Reading a minibinder's interface with a transcriptional repressor

The target is a transcriptional repressor from an Oscillospiraceae bacterium, possibly just one domain of it: MIQKRAAVLQVLRDSEGHLQAEEIYRRVKEKYPGIVLATVYNNLHALCEAGLIRHIPTMEGADFYDKTVTPHEHAVCSVCGRLMDADIEDFGTVLRQYTKLPILHYDLILHTVCPECNEQ

The starting design is a 79-residue minibinder: SSERYRKIAEALRRILARTRDGDVKVKEGPDYVMVELSPDLVLTLFLAPPEEVRELGAALSRAKSREEAVEVIARFLAR

Computed backbone of the complex, before any changes:
């Protein structure tokens, strides 16, 4: 478990920043051919609980996992589905300043067209 | 309070002004509420305890427009 958990974390750390569980599974399987998807999900959960990665739920489709744990916003490309880091106004600052509720964190996802898809 | 409500609602409205109109959609997880305020914008709030998730999710499910959803979110967060 600890060896496979380190491999899951390293796949994310070596990546573009955000991956879905099936892609993490595919990359980890190159090193651990016998690994099953359930083990990958268990390790992702443990890494999220430890604060080493973030879970990014989606309305539709598969969730993402993010190697960057500091608060930031995201955009998703409506053409290719890629998740990107974004800077969306000062919403996080307003939220931290004006709410007294214990919010663990938030995510704000803007749907747009990524630069590569927009150039094509 | 009125000030906190206004500031939160204004921030949401500024972001939404750049987005398309659409139906509000709500999804609950075990420790989050996810609301699609427009086809272009999804807000996810991770909340504790679980009662806060259920309360916000229920209120958002009753909202009949984007503006109502913004008001629900802002009132909830301004408590």
């Amino acid at each position: 478990m600890i060896q496979k958990r380190a491999a899951v974390l390293q796949v994310l750390r070596d990546s573009e920043g955000h991956l879905q569980a099936e892609e993490i599974y595919r990359r980890v399987k190159e090193k651990y051919p016998g690994i099953v998807l359930a083990t990958v999900y268990n390790n992702l959960h443990a890494l999220c609980e430890a604060g080493l990665i973030r879970h990014i739920p989606t309305m539709e489709g598969a969730d993402f996992y993010d190697k960057t744990v500091t608060p930031h916003e995201h955009a998703v490309c409506s053409v290719c589905g890629r998740l990107m880091d974004a800077d969306i106004e000062d919403f996080g600052t307003v939220l931290r300043q004006y709410t007294k509720l214990p919010i663990l964190h938030y995510d704000l996802i803007l749907h747009t067209v990524c630069p590569e898809c927009n150039e094509q | 309070s009125s000030e906190r409500y206004r500031k939160i609602a204004e921030a949401l409205r500024r972001i939404l002004a750049r987005t398309r109109d659409g139906d509000v959609k709500v999804k609950e997880g075990p420790d989050y509420v996810m609301v699609e305020l427009s086809p272009d914008l999804v807000l996810t709030l991770f909340l504790a305890p679980p009662e806060e998730v259920r309360e916000l999710g229920a209120a958002l499910s009753r909202a009949k427009s984007r503006e109502e959803a913004v008001e629900v979110i802002a009132r909830f967060l301004a408590r």

The binder's third strand pairs with the target's strand from Leu104 to His111. Its first helix lies against the target's Phe91, Val94 and Tyr98, and its first two strands face the target's Pro57 to Met59 loop. Every structure and outcome here is a computational prediction, with nothing measured in an assay. All mutations are in the binder, and each mutant is built on and compared with the reference, the best design so far.

Suppose we put asparagine in place of Arg14, serine in place of Asp40 and lysine in place of Phe46. What would happen to predicted binding? Probably little. Asn14 gives up a salt bridge to the target's Asp90 and Lys46 leaves its Pro57, but backbone pairing largely survives, which may cushion the losses.

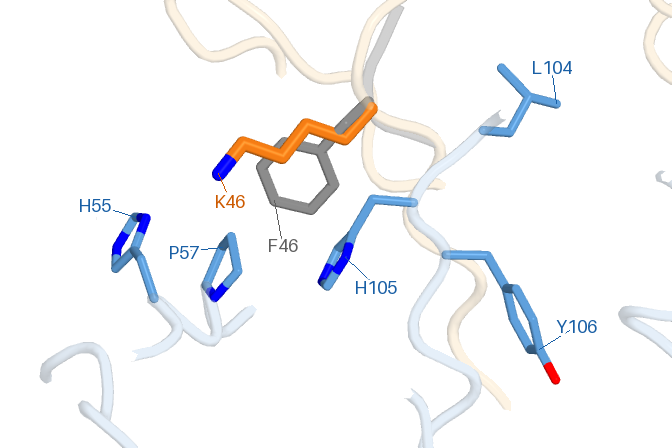
Lysine in place of Phe46 near the target's Pro57 and His105, with the old side chain gray, the new one orange and target residues blue. Here and below, any dashes link polar atoms that lie close in one sampled model; the text counts only contacts that most of the models share.

Assume histidine in place of Tyr32 and glutamate in place of Leu43. Is binding predicted to drop? Yes, steeply, and the mutant cannot be placed reliably. Tyr32 had rested on the target's Pro57, and Leu43 on its Phe91 and Leu108. Burying a charge among those hydrophobic side chains is a plausible cause.

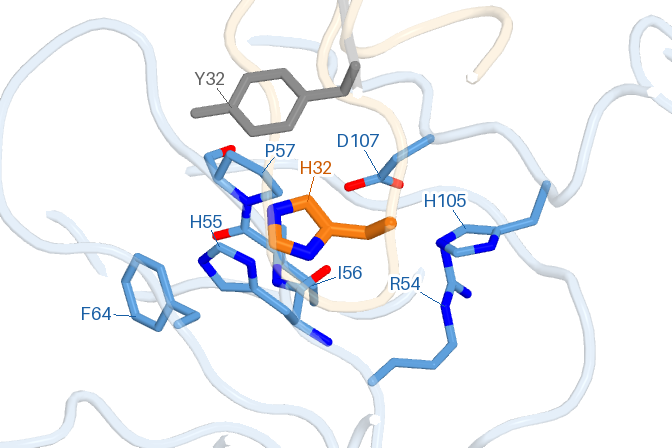
Histidine in place of Tyr32, overlaid on the reference pose near the target's His55 and Pro57.

Are methionine in place of Ile8, asparagine in place of Arg14 and leucine in place of Asp40 favourable for predicted binding? They look neutral. Met8 reaches beyond the target's Tyr98 to Val94, Leu95 and Thr99, perhaps offsetting the lost Arg14 salt bridge. Leu40 merely keeps a backbone hydrogen bond.

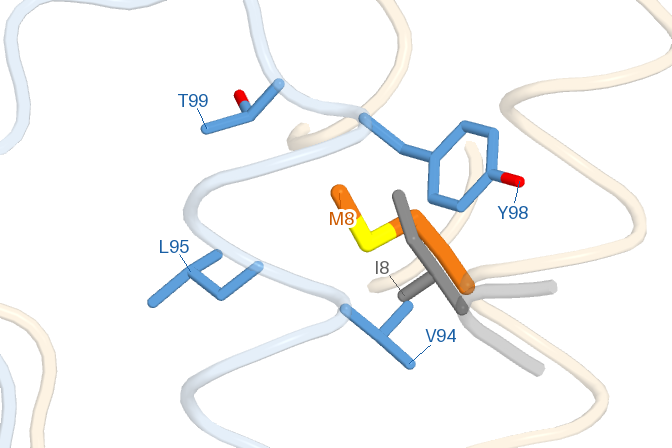
Methionine in place of Ile8, beside the target's Val94, Leu95, Tyr98 and Thr99.

Does a mutant with glutamate in place of Lys7, histidine in place of Ala11 and arginine in place of Lys25 enhance predicted binding? Yes, and it becomes the reference. In the first helix, Glu7 stays against the target's Tyr98, while the larger His11 spans its Glu89, Phe91 and Val94. Arg25, on the first strand, gains the target's Met59 and a salt bridge to Glu60. Any of these could contribute.

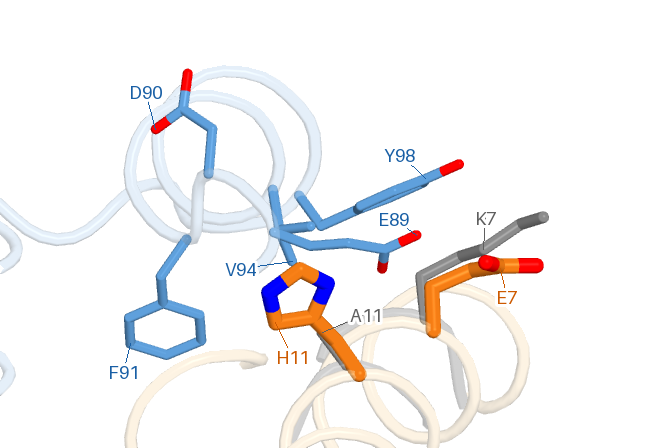
Histidine in place of Ala11 and glutamate in place of Lys7, facing the target's Glu89, Phe91, Val94 and Tyr98.

With phenylalanine in place of Arg18 and isoleucine in place of Leu43, does the binder gain or lose predicted affinity? It loses. Phe18 cannot make arginine's hydrogen bond to the backbone of the target's Asp87. Ile43 keeps the target's Leu108 but misses Phe91, suggesting that shape matters as well as hydrophobicity.

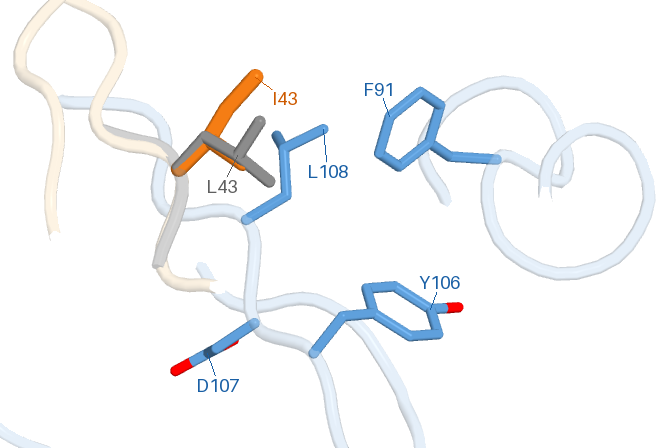
Isoleucine in place of Leu43, near the target's Phe91 and Leu108.

Could alanine in place of Glu7, tryptophan in place of Tyr32 and phenylalanine in place of Leu47 tighten the modelled hold? No, it stays similar. Ala7 and Trp32 preserve contacts with the target's Tyr98 and Pro57. Phe47 settles against the target's Ile103, but the binder's Ile8 slips off the target's Phe91.

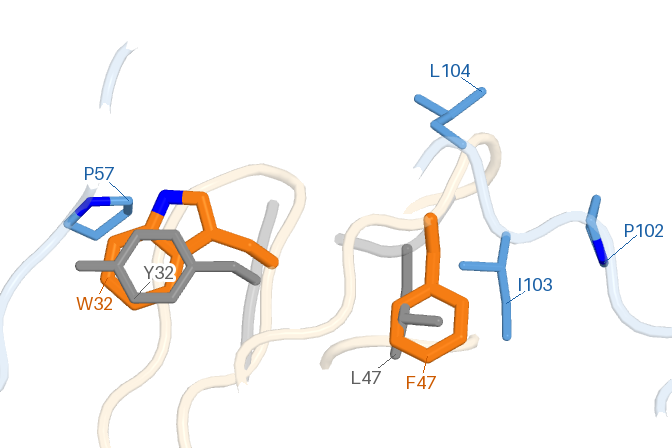
Phenylalanine in place of Leu47 and tryptophan in place of Tyr32, with the target's Ile103 and Pro57.

Suppose we introduce histidine in place of Glu52, in the second helix. What would happen to binding? It is predicted to improve, and His52 is carried forward. Neither side chain consistently touches the target. The binder's Val42 newly meets the target's His111, but the contacts do not really explain the gain.

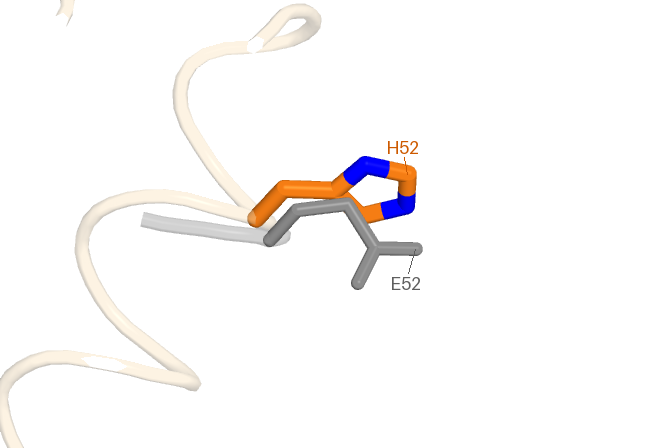
Histidine in place of Glu52, with no target residue close enough to draw.

Assume isoleucine in place of Val42, on the third strand. Is binding predicted to drop? No, it stays level. Both touch the target's Met59 and His111 and pair with its Ile109 backbone, so the extra carbon seems to add nothing.

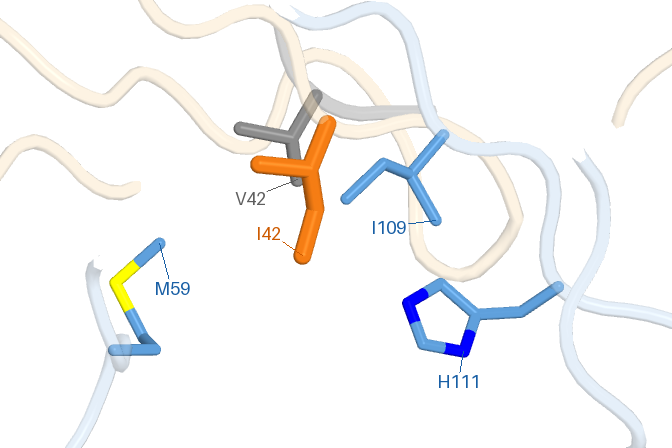
Isoleucine in place of Val42, beside the target's Met59, Ile109 and His111.

Would leucine in place of Ile15, isoleucine in place of Met34 and histidine in place of Phe46 be favourable or unfavourable? Unfavourable, the prediction says. Positions 34 and 46 keep their partners, and Leu15 reaches the target's Leu108. The cost may lie elsewhere, as the binder's Ile8 leaves the target's Phe91 and Val94.

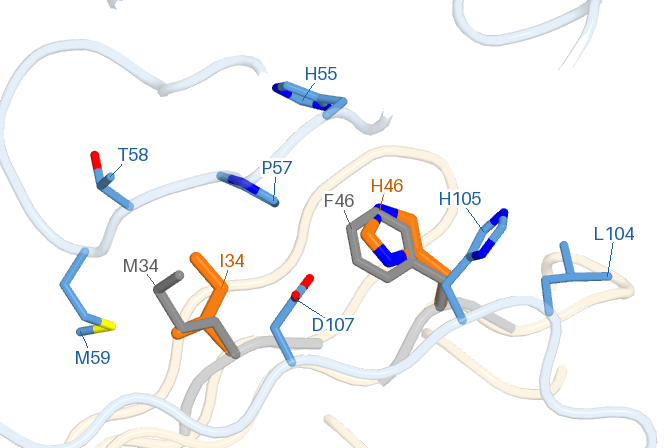
Histidine in place of Phe46 and isoleucine in place of Met34, near the target's Pro57, Met59 and His105.

Do phenylalanine in place of Arg18, tryptophan in place of Leu47 and phenylalanine in place of Leu77 enhance predicted binding? No, they greatly reduce it. The hydrogen bond to the target's Asp87 disappears again. Trp47 finds the target's Leu101, and Phe77, in the third helix, retains its Leu95 and Ile103, though these bulky rings may crowd the site.

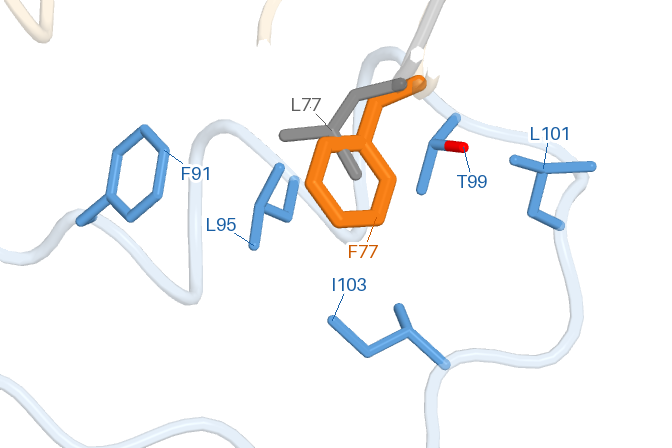
Phenylalanine in place of Leu77, among the target's Leu95, Thr99 and Ile103.

Given histidine in place of Met34 and threonine in place of Val42, does predicted affinity rise or fall? It rises, giving a new reference. His34, on the second strand, still covers the target's Pro57 to Met59. Thr42 leaves the target's Met59 but hydrogen-bonds to its His111. A hydroxyl offers what valine and isoleucine cannot, though His34 may share the credit.

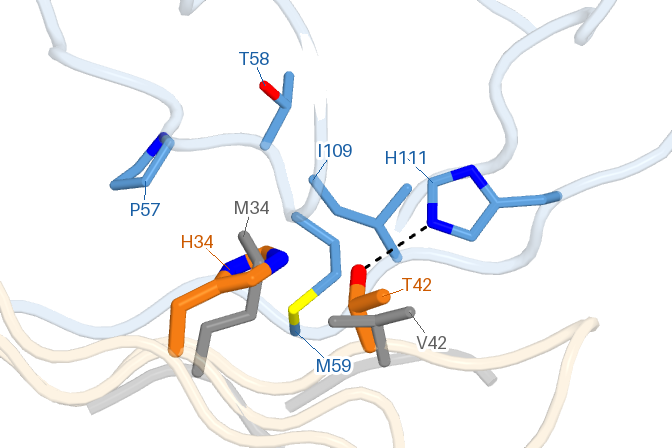
Threonine in place of Val42 and histidine in place of Met34, with the target's His111 and Pro57 to Met59.

Could methionine in place of Asp40 and glutamine in place of Arg79 give a tighter hold? Yes, a tighter hold is predicted, and both are kept. Met40, in a loop, retains the backbone bond to the target's His111 and adds hydrophobic contact with Leu110, which serine and leucine did not. Gln79 lies against the target's Leu101 and removes a positive charge near its Lys100.

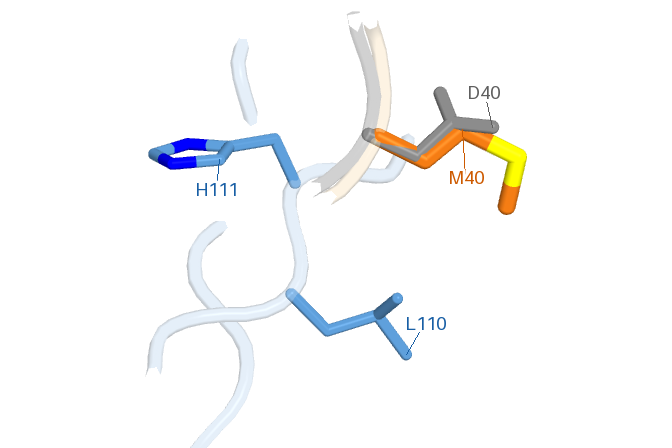
Methionine in place of Asp40, beside the target's Leu110 and His111.

Suppose we use aspartate in place of Glu36, alanine in place of Phe46 and glycine in place of Ala48. What would happen to predicted binding? It would weaken sharply. Position 36 remains marginal, but Ala46 abandons the target's His55 and Pro57, and Gly48 only grazes its Leu104. The binder's Lys27 also loses its bonds to the target's Thr58 and Asp63. Smaller side chains seem to leave this surface poorly covered.

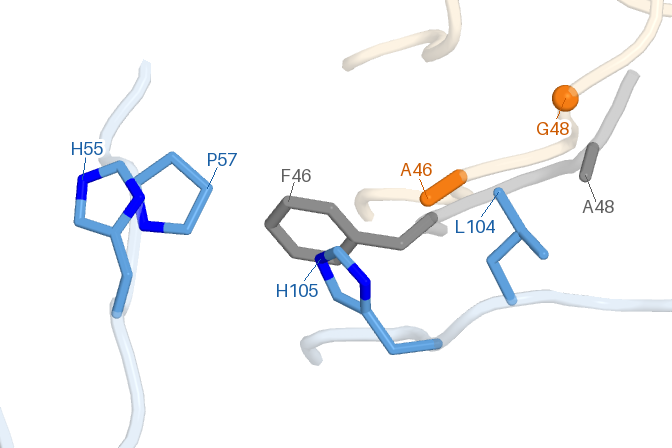
Alanine in place of Phe46 and glycine in place of Ala48, near the target's His55, Pro57 and Leu104.

Assume tryptophan in place of Tyr32 and leucine in place of Phe76. Is binding predicted to drop? No, it holds steady. Trp32 still covers the target's His55 and Pro57, and Leu76 its Leu101, so both positions appear to accept similar side chains.

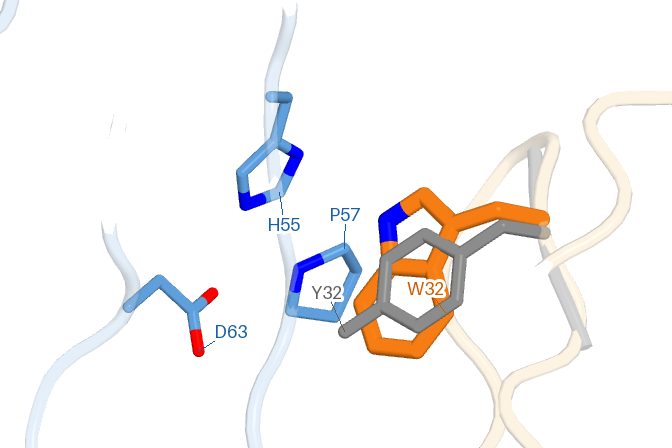
Tryptophan in place of Tyr32, near the target's His55 and Pro57.

Are phenylalanine in place of Met40, phenylalanine in place of Leu43 and methionine in place of Phe46 favourable for predicted binding? They are strongly unfavourable. Phe40 loses the target's Leu110, and Met46 its His55 and Pro57. Phe43 adds the target's Tyr106, yet may be too large for leucine's spot.

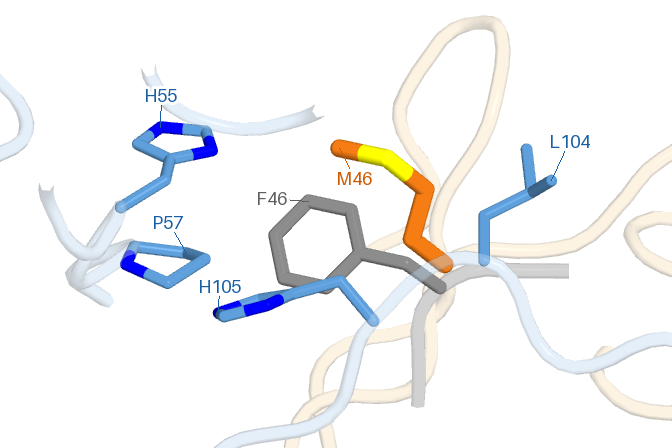
Methionine in place of Phe46, near the target's His55, Pro57 and His105.

Does a mutant with valine in place of Phe76 and phenylalanine in place of Leu77 enhance predicted binding? No, it reduces it. Val76 trades the target's Leu101 for Ile103. Phe77 touches more of the target, but the backbone bond to its Thr99 goes, as does the binder's Arg4 bond to the target's Tyr98. The neighbouring helices may be nudged out of position.

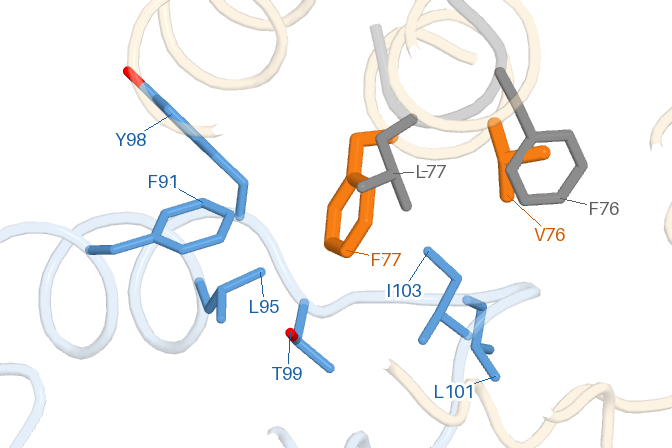
Phenylalanine in place of Leu77 and valine in place of Phe76, near the target's Leu95, Tyr98, Leu101 and Ile103.

With isoleucine in place of Arg4 and alanine in place of His11, is affinity gained or lost? A large loss is predicted. Hydrophobic contacts persist, but neither new side chain can hydrogen-bond, as Arg4 did to the target's Tyr98 backbone and His11 to its Glu89. Those bonds probably help anchor the first helix.

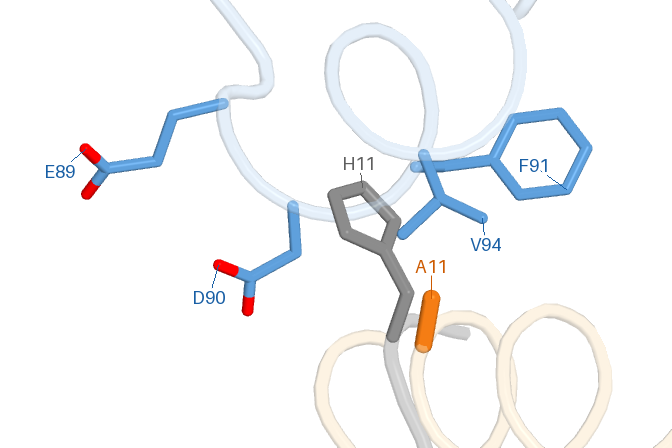
Alanine in place of His11, facing the target's Glu89, Phe91 and Val94.

Could threonine in place of His11, histidine in place of Arg18 and methionine in place of Tyr32 tighten the modelled hold? No, it becomes much looser. Thr11 keeps only the target's Val94, His18 misses its Asp87, and Met32 leaves its His55 and just brushes Pro57. Each seems to lack the reach or flat ring of its predecessor.

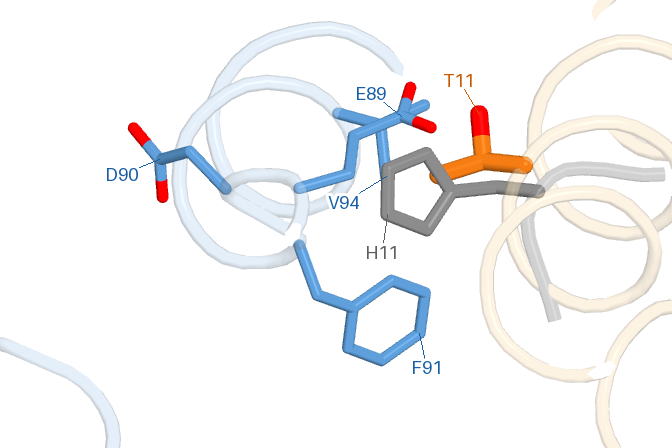
Threonine in place of His11, near the target's Glu89, Phe91 and Val94.

Suppose we introduce glutamate in place of Arg18 and tyrosine in place of Phe46. What would happen to predicted binding? It would probably weaken. Tyr46 hydrogen-bonds to the target's His55 but leaves Pro57. Glu18 loses the bond to the target's Asp87 and may be repelled by that acidic loop.

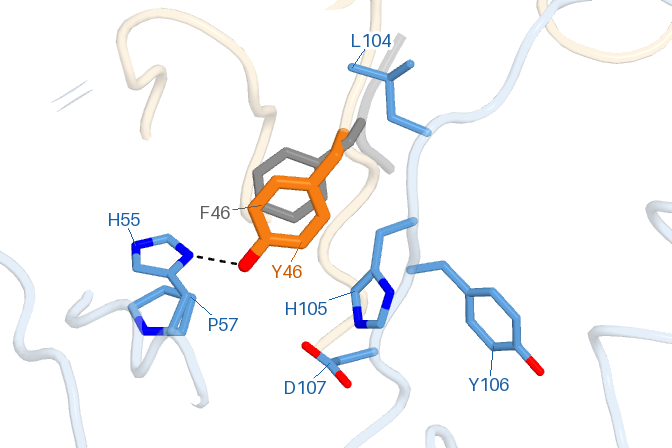
Tyrosine in place of Phe46, beside the target's His55, Pro57 and His105.

The best design carries Glu7, His11, Arg25, His34, Met40, Thr42, His52 and Gln79. It has a confidently modelled interface and is predicted to bind far better than the start: SSERYREIAEHLRRILARTRDGDVRVKEGPDYVHVELSPMLTLTLFLAPPEHVRELGAALSRAKSREEAVEVIARFLAQ

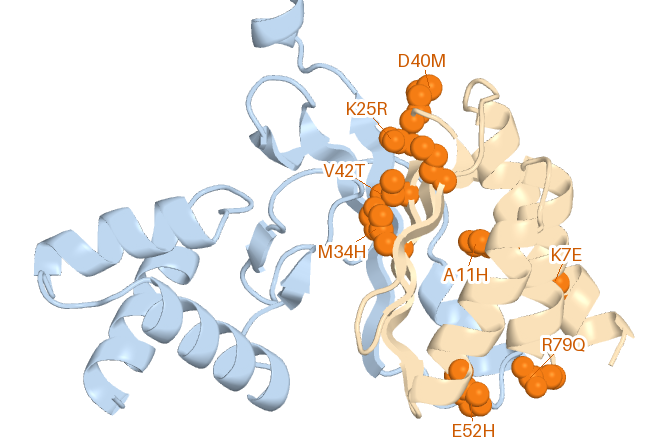
The final complex, with the target pale blue, the binder pale orange and side chains that differ from the start as orange spheres.

What does this target want? Since most mutations came in groups, the lessons are inferences. The predictions favor a strand paired along the target's Leu104 to His111, with binder Met40 against the target's Leu110, a hydroxyl at binder position 42 for its His111, and leucine at 43 for its Phe91 and Leu108. Near the target's His55 and Pro57, they favor tyrosine or tryptophan at 32 and phenylalanine at 46, although one mutant with Lys46 held level.

They also favor hydrogen-bond donors in the first helix, Arg4, His11 and Arg18, around a hydrophobic side chain at 8. The binder's Arg25 and Lys27 complement the target's acidic Glu60 and Asp63, and Leu77 suits its Leu95. The predictions argue against charge or a different shape at 43, phenylalanine at 77, small side chains at 11 or 46, and giving up Arg18.